A binder for this site on the putative 23S rRNA methyltransferase RlmC from Gammaproteobacteria faces a mixed chemical problem. Aliphatic and aromatic side chains lie among charged ones and exposed backbone groups, and covering the greasy parts risks burying polar atoms without a partner. All structures and outcomes described here were computed, and none was confirmed by experiment.

Target sequence: MRRALIFLASPHFFAPNFFIFIYAKRISTPQIPLFIRPQGFFQTNPKVASQLYATVQQWVKILPINHLWDLFCGVGGFGLHCAKALQDQGKPVTLTGIEISAAAIESATQSAQKLALNNVTFASLDAAQFALKDRQQTPELVIVNPPRRGIGKDLAEFLNQLNIPYLIYSSCNAESMVKDFAYLTHYQLHRVQLFDMFPHTTHYETVTLLIRK

Starting minibinder, 63 residues: MSKDYVFRVIEFIIDEDGNLKPQVFPFTQGDPDDPISKEKLKSAKEIALKIADVFRKNNKKEK

Predicted complex (target, then binder):
């Protein structure tokens, strides 16, 4: 049975030089300080962006996840929000964030330090090269938020072959999402939410939770 | 007024007939039941249908 996601959030933004996302005060969730560099798709509506991260936090909090990868992590928005939510539950969280932009990685690292998150590693690398380079201990969750071209065939097939229980795919490009999903034959679609982050267009940020069959 | 931005979170539910039904959650200072524009909802439905269709086809490949 599927359930409608009913979520009410009160995002708070405080950022003279950063985008700081505040999760709703109900759980005493602290502000997550992010250094935001221009990346195009997150320069739209801060309230919608905060809702995006809050939704993914809620998904992750009910899953048996301790080790996660954030590939194409940008300034670490998804990975940091998820790691903070899991750490607040008392879990021994390990986060690895991969992003090609060194400036974005520098920003993500500063944010992780301010959050006092343990076992967080950010590296400026190509996400496919990181994932395919050597056999690595596999995480329970991989988050991808790729550029317009998607994650690529090699990475998509690699994720499909690994025994990774959960995938979160976030993108503003439905065509590349659909192309990548065609390789993920061992996963089922569990949740799909569209966030209106682009108020003057018909485009959305689409976030999916995939569960391995 | 131009002060309030109405934004949407749209989740799709598959009903008993197999149809995608959107459930729209407006998050603004305004009325949470404010209608989403017809064009934006149509675009959201098209995206959700494309995604659902891919996973439907993937399931057939395994059988």
């Amino acid at each position: 049975m599927r359930r409608a996601l009913i979520f009410l959030a009160s995002p708070h933004f405080f950022a003279p030089n950063f985008f700081i996302f505040i999760y709703a005060k109900r759980i005493s969730t602290p502000q997550i300080p992010l250094f935001i560099r221009p990346q195009g798709f997150f320069q739209t509506n801060p309230k919608v962006a905060s809702q995006l991260y809050a939704t993914v936090q809620q998904w992750v909090k009910i899953l048996p996840i301790n080790h996660l990868w954030d590939l194409f992590c940008g300034v670490g928005g998804f990975g940091l929000h998820c790691a903070k939510a899991l750490q607040d539950q008392g879990k021994p969280v390990t986060l690895t964030g991969i992003e090609i932009s060194a400036a974005a990685i520098e920003s993500a690292t500063q944010s992780a330090q301010k959050l006092a998150l343990n076992n967080v590693t950010f590296a400026s690398l190509d996400a496919a090269q990181f994932a395919l380079k050597d056999r690595q201990q596999t995480p329970e969750l991989v988050i991808v938020n790729p550029p317009r071209r998607g994650i690529g065939k090699d990475l998509a097939e690699f994720l499909n072959q690994l025994n990774i229980p959960y995938l979160i795919y976030s993108s503003c490009n439905a065509e590349s999402m659909v192309k990548d999903f065609a390789y993920l034959t061992h996963y089922q679609l569990h949740r799909v939410q569209l966030f209106d982050m682009f108020p003057h267009t018909t485009h959305y940020e689409t976030v999916t939770l995939l569960i391995r069959k | 007024m131009s002060k309030d931005y109405v934004f949407r979170v749209i989740e799709f539910i598959i009903d008993e007939d197999g149809n995608l039904k959107p459930q729209v959650f407006p998050f603004t200072q305004g009325d949470p039941d404010d209608p989403i524009s017809k064009e934006k909802l149509k675009s959201a439905k098209e995206i959700a249908l494309k995604i659902a269709d891919v996973f439907r086809k993937n399931n057939k490949k395994e059988k």

The starting binder laid a strand against target Leu194 and Asp196, and a helix across the surface from target Tyr204 to Phe181. Each design added mutations to the parent sequence, the best binder up to that point.

Where Ile47→Leu + Asn58→Leu + Glu62→Leu were made, predicted affinity slipped. Binder Leu47 still touched target Ala174 and Leu194, and Leu62 lay against target Thr185 and Lys213. Binder Leu58 stayed on target Thr185 but could not make asparagine's hydrogen bond to the backbone of target Phe181. That loss may have contributed, although the binder also shifted. The mutations were dropped.

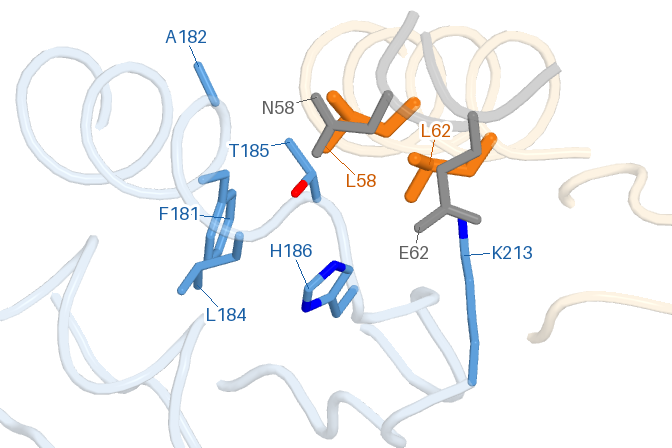
Asn58→Leu and Glu62→Leu near target Phe181, Thr185 and Lys213, with old side chains gray, new ones orange and target residues blue. These views use one predicted model apiece and draw its polar contacts as dashes; a bond that most other predictions lack is treated as absent in the text.

By the model's reckoning, the Arg8→His + Glu11→Phe + Lys40→Tyr variant was a weaker binder than the parent sequence. Binder Tyr40 lay against target Asp196 and Tyr204, but lacked the charge for lysine's salt bridge to Asp196. Binder His8 lost the backbone hydrogen bond with that same aspartate, and Phe11 left target Gln193 for Ile20 and Phe21. Giving up both polar links to Asp196 was a plausible cost, and the parent sequence stayed.

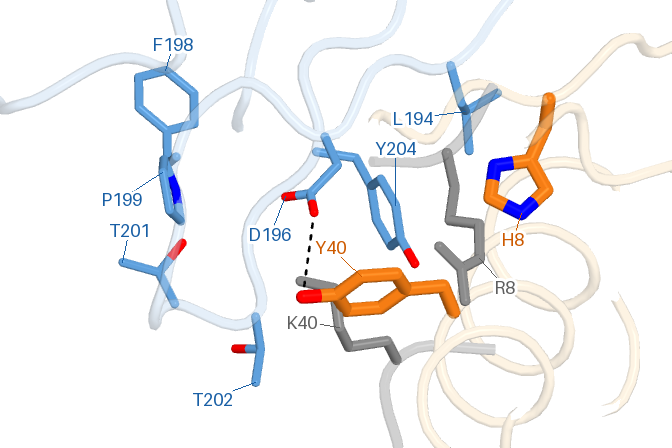
Lys40→Tyr and Arg8→His beside target Asp196, Phe198 and Tyr204.

For Ile10→Ser + Ser43→Ala + Glu62→Asn, predicted binding held. Binder Ser10 gave up both the backbone bond with target Leu194 and the contact with Tyr204, while Ala43 lost a hydrogen bond to the backbone of target Thr202. Binder Asn62 gained one to the backbone of target Thr185, and Ile14 reached target Leu189. The contacts did not clearly explain why these losses cost so little. Without a gain, nothing was carried forward.

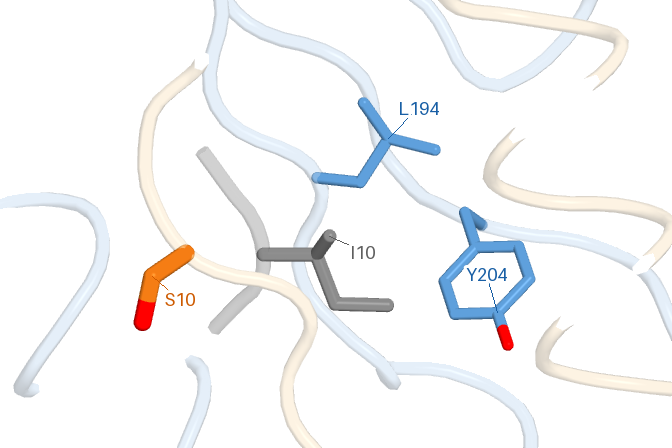
Ile10→Ser beside target Leu194 and Tyr204.

According to the structural model, Val9→Ile + Phe12→Leu + Ile14→Met left binding essentially unaffected. Binder Ile9 kept target Gln193 but lost Phe195, Leu12 touched target Val192 in place of Leu194, and Met14, like the isoleucine before it, found no stable partner. The strand apparently tolerated these exchanges among hydrophobic residues, and the parent sequence remained.

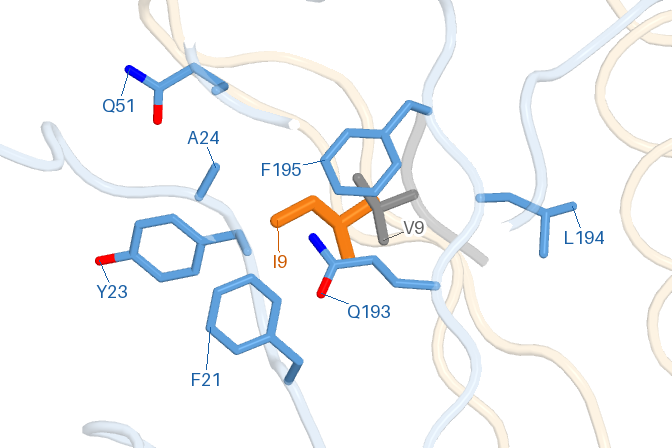
Val9→Ile near target Gln193, Leu194 and Phe195.

With Leu41→Ile + Glu62→Lys, predicted affinity stayed near that of the parent sequence. Binder residue 41 only grazed target Tyr204 in either form. Binder Lys62 lost glutamate's contact with target Thr185, and a charge reversal with so little effect suggested that this end of the helix contributed little in that pose. Neither mutation was kept.

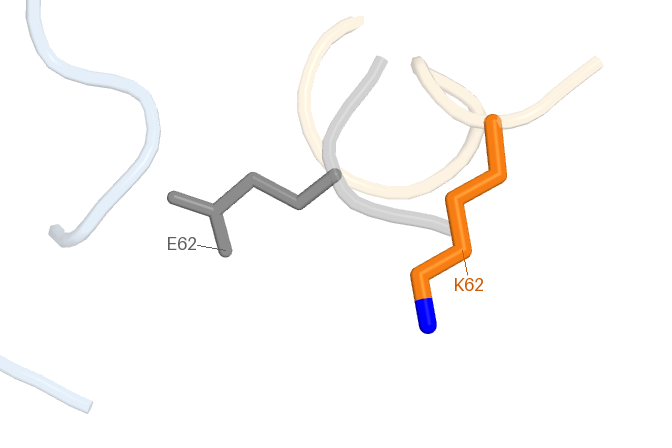
Glu62→Lys, with the old binder overlaid on the new pose and no target residue near enough to draw.

Where Phe7→Ile + Gln23→Ile were made, computed affinity was preserved. The smaller binder Ile7 still touched target Val48 but no longer reached Gln51, and binder residue 23 had no lasting target contact before or after. An aromatic ring at position 7 therefore seemed dispensable. The parent sequence was unchanged.

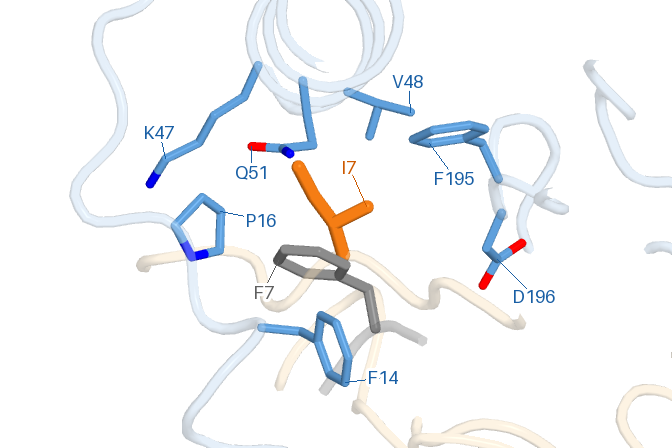
Phe7→Ile near target Lys47, Val48 and Gln51.

By the model's reckoning, Phe7→Tyr + Phe25→Pro + Phe55→Tyr gave a weaker binder than the parent sequence. Binder Tyr7 touched target Asn45, Val48 and Asp196, leaving Gln51, and Pro25 lost phenylalanine's contact with target Ile6. Binder Tyr55 kept the same neighbors, target Phe181, Tyr187, Gln188, Leu189 and Leu210, but binder Asn59 lost its hydrogen bond to target Lys213. A hydroxyl may have been unwelcome in the largely nonpolar pocket around position 55, though this design did not isolate it. All three were dropped.

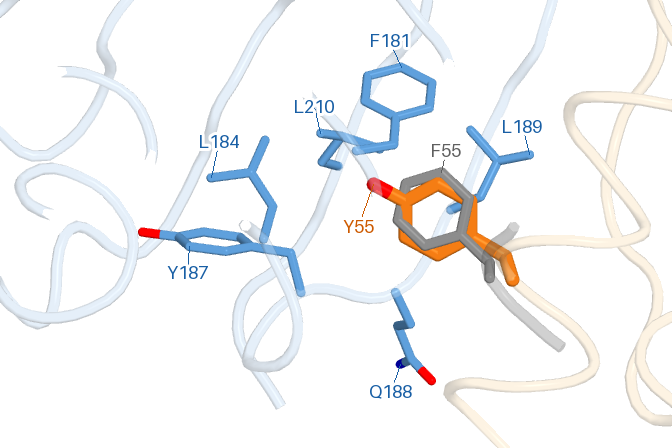
Phe55→Tyr among target Phe181, Tyr187, Leu189 and Leu210.

For Ile10→Phe + Ile14→Phe, predicted binding improved. Binder Phe10 kept the backbone bond with target Leu194 and the contact with Tyr204, now ring against ring. Binder Phe14 settled on target Leu189 and formed a backbone hydrogen bond with His190, where isoleucine had held nothing steadily. As the binder shifted, its Ile13 also met target Arg191. Longer strand pairing with added nonpolar cover was a likely explanation, though the credit belonged to the pair. This became the parent sequence.

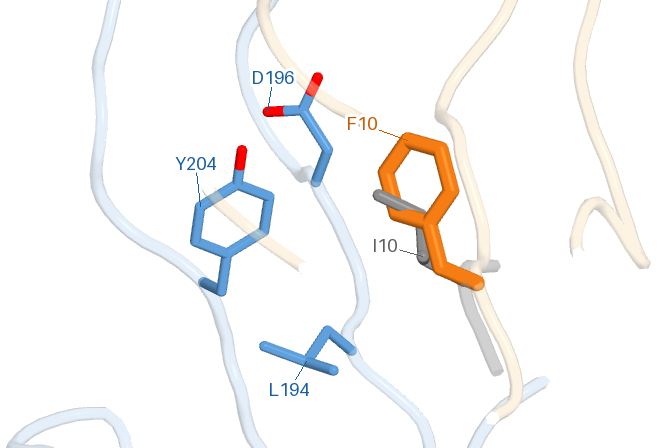
Ile10→Phe beside target Leu194, Asp196 and Tyr204.

According to the structural model, Glu16→Asp + Ile51→Pro + Asn59→Asp decreased binding. Binder residue 16 remained at the fringe of target Gln188, and Asp59 turned a hydrogen bond with target Lys213 into a salt bridge. Binder Pro51 still touched target Phe181 and Leu189, but proline has no amide hydrogen and may have distorted the helix. In keeping with that, binder Ala44, Lys50 and Phe55 each lost a contact. The mutations were discarded.

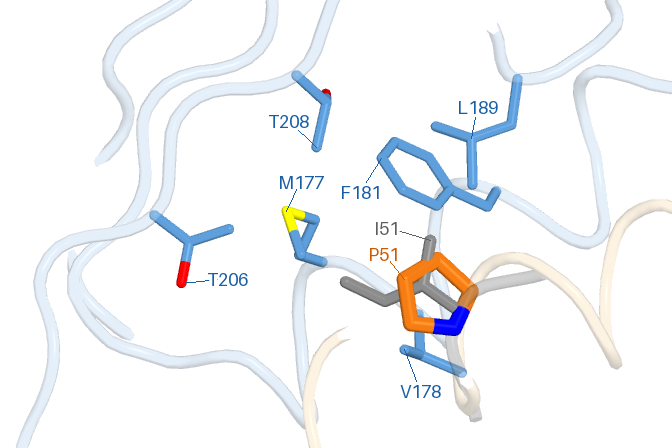
Ile51→Pro facing target Met177, Phe181 and Leu189.

With Val9→Phe + Asn58→Trp, predicted affinity fell below that of the parent sequence. Binder Phe9 added target Gln51 to its contacts with Gln193 and Phe195, while neighboring Glu11 lost its hydrogen bond to target Gln193. Binder Trp58 stayed on target Ala182 and Thr185 but, like leucine earlier, lost the bond to the Phe181 backbone. Extra bulk apparently did not repay the missing hydrogen bonds, and neither mutation was kept.

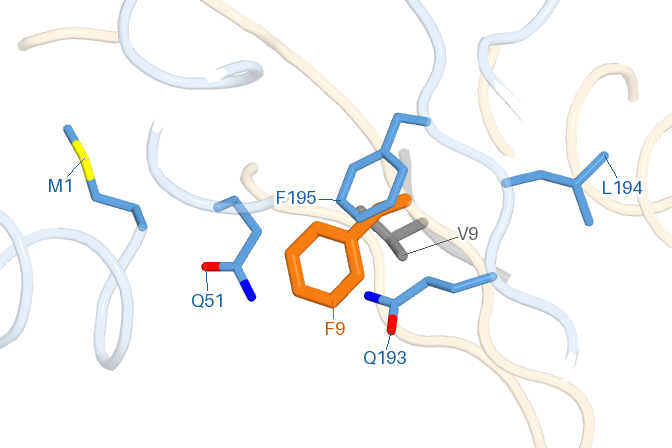
Val9→Phe near target Gln51, Gln193 and Phe195.

Where Phe14→Asn + Glu16→Thr + Ile51→Asn were made, predicted affinity dropped sharply. Binder Asn14 lost the packing on target Leu189 and the backbone bond with His190. Binder Asn51 kept target Phe181 but also let go of Leu189, and Thr16 made no stable contact. Placing two polar amides by this hydrophobic patch probably loosened the whole interface, since even the distant binder Arg8 lost its bonds to target Asp196. The parent sequence stayed.

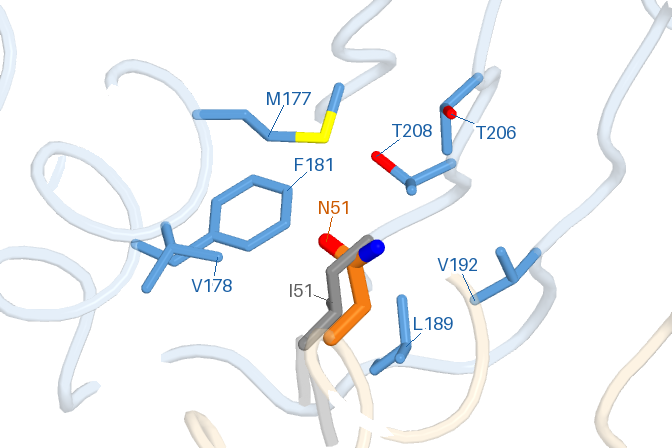
Ile51→Asn near target Met177, Phe181 and Leu189.

By the model's reckoning, the Tyr5→Asp + Glu11→Phe + Ile13→Leu variant bound more weakly than the parent sequence. Binder Asp5 lost tyrosine's contact with target Lys47. Binder Phe11 still touched target Gln193, but could supply neither glutamate's hydrogen bond to it nor the salt bridge with target Arg191. Binder Leu13 only brushed that arginine, and Phe14 lost its backbone bond with target His190. This stretch of strand seemed to need its polar partners, and nothing was retained.

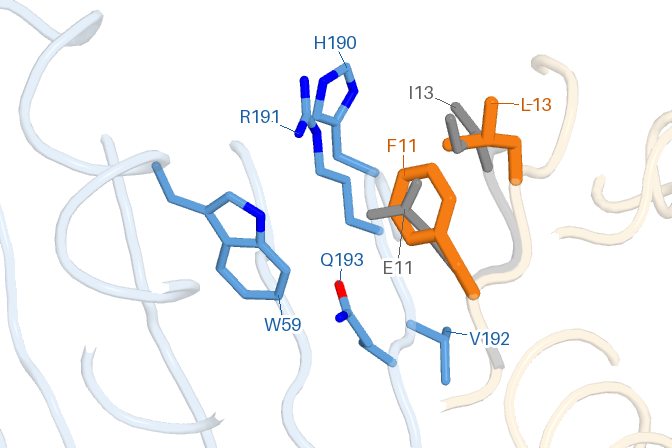
Glu11→Phe and Ile13→Leu beside target His190, Arg191 and Gln193.

For Arg8→His + Asn59→Asp, predicted binding worsened. Binder His8 kept the backbone bond with target Asp196 and hydrogen-bonded to it, but the shorter, mostly neutral side chain lost arginine's salt bridge. Binder Asp59 again formed a salt bridge with target Lys213. The exchange hinted that charge pairing mattered more at Asp196, although both mutations had appeared in weaker designs before and neither was tested alone. Both were dropped.

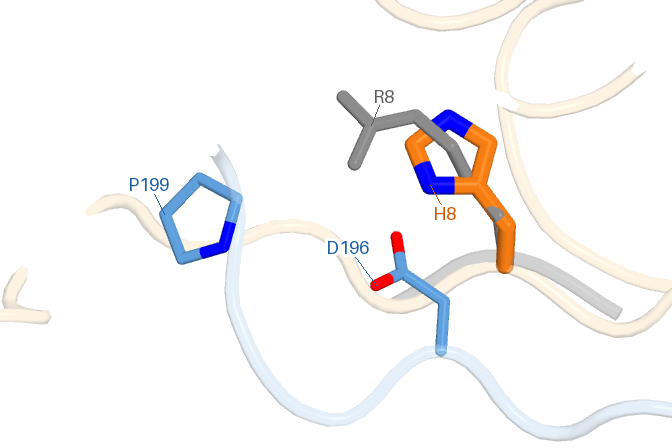
Arg8→His beside target Asp196 and Pro199.

According to the structural model, Phe7→Ile + Gln29→Asp + Lys40→Arg increased binding. Binder Arg40 kept the salt bridge with target Asp196, packed against Phe198 and Tyr204, and added a hydrogen bond to Tyr204, while its bonds to the target backbone at Phe198 and Thr201 gave way to one at Thr202. Binder Val6 gained a backbone bond with target Phe198, and Ile36 packed on that residue. Binder Ile7 retained only target Lys47, and Asp29 had no steady partner. Since Phe7→Ile had earlier been part of a neutral design, arginine's broad, hydrogen-bonding guanidinium was the likeliest contributor, though unproven. All three entered the parent sequence.

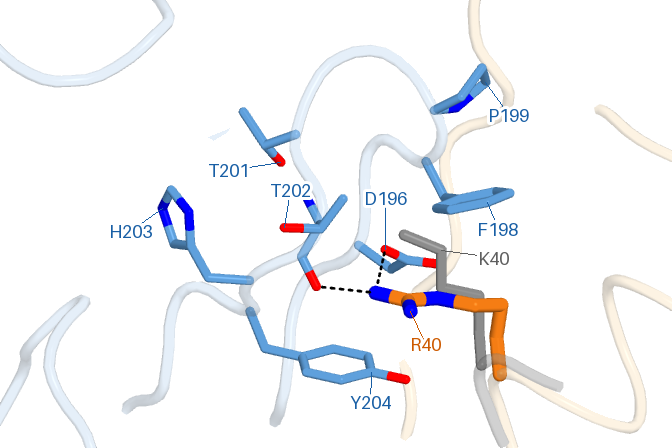
Lys40→Arg among target Asp196, Phe198, Thr202 and Tyr204.

With Arg8→Pro + Phe10→Glu + Pro26→Val, predicted affinity fell far below that of the parent sequence. Binder Pro8 lost both the backbone bond and the salt bridge with target Asp196, and Glu10 lost target Leu194 and Tyr204. The binder shifted so that its Val26 and Phe27 met Leu194 instead. A proline unable to donate a backbone hydrogen bond, together with a charge facing a hydrophobic surface, probably undid the strand pairing. The mutations were discarded.

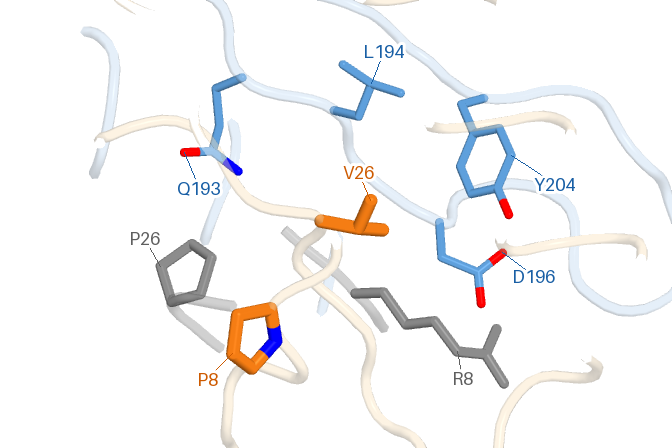
Arg8→Pro and Pro26→Val near target Leu194, Asp196 and Tyr204, with the old binder overlaid on the new pose.

The best design overall carried Phe7→Ile + Ile10→Phe + Ile14→Phe + Gln29→Asp + Lys40→Arg. It was predicted to bind far better than the starting binder, with a confidently modelled interface.

Final sequence: MSKDYVIRVFEFIFDEDGNLKPQVFPFTDGDPDDPISKERLKSAKEIALKIADVFRKNNKKEK

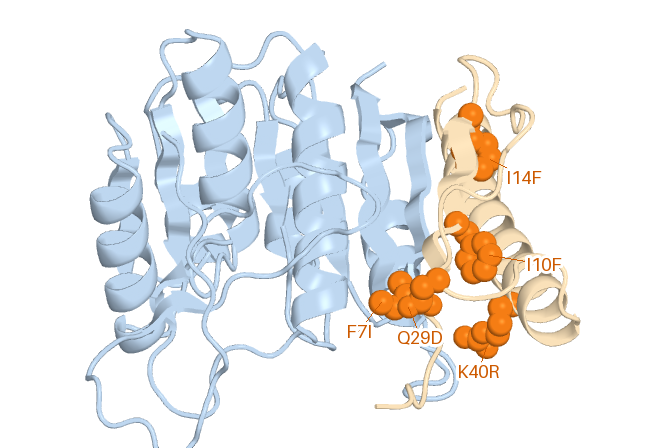
The final complex, with the target pale blue, the binder pale orange and side chains that differ from the start as orange spheres.

The predictions favor a binder strand that pairs with the target backbone from His190 to Phe198, through binder positions 6, 8, 10, 12 and 14. They favor phenylalanine at binder positions 10 and 14, against target Tyr204 and Leu189, although serine at 10 was tolerated in one design. Target Asp196 appears to want positive partners, best supplied by binder Arg8 and Arg40, while binder Glu11 suits target Arg191 and Gln193. On the helix, the models favor nonpolar binder Ile51 and Phe55 over target Phe181 and Leu189, and Asn58 to bond to the Phe181 backbone. Binder positions 7 and 62 look more forgiving.

Most mutations to avoid are implicated only as parts of weaker combinations. The predictions argue against proline at binder position 8 or 51, polar or charged replacements at 14, 51 and 55, and glutamate at 10. They also disfavor removing the charges at 8, 11 and 40, placing aspartate at 59, and trading Asn58 for hydrophobic bulk.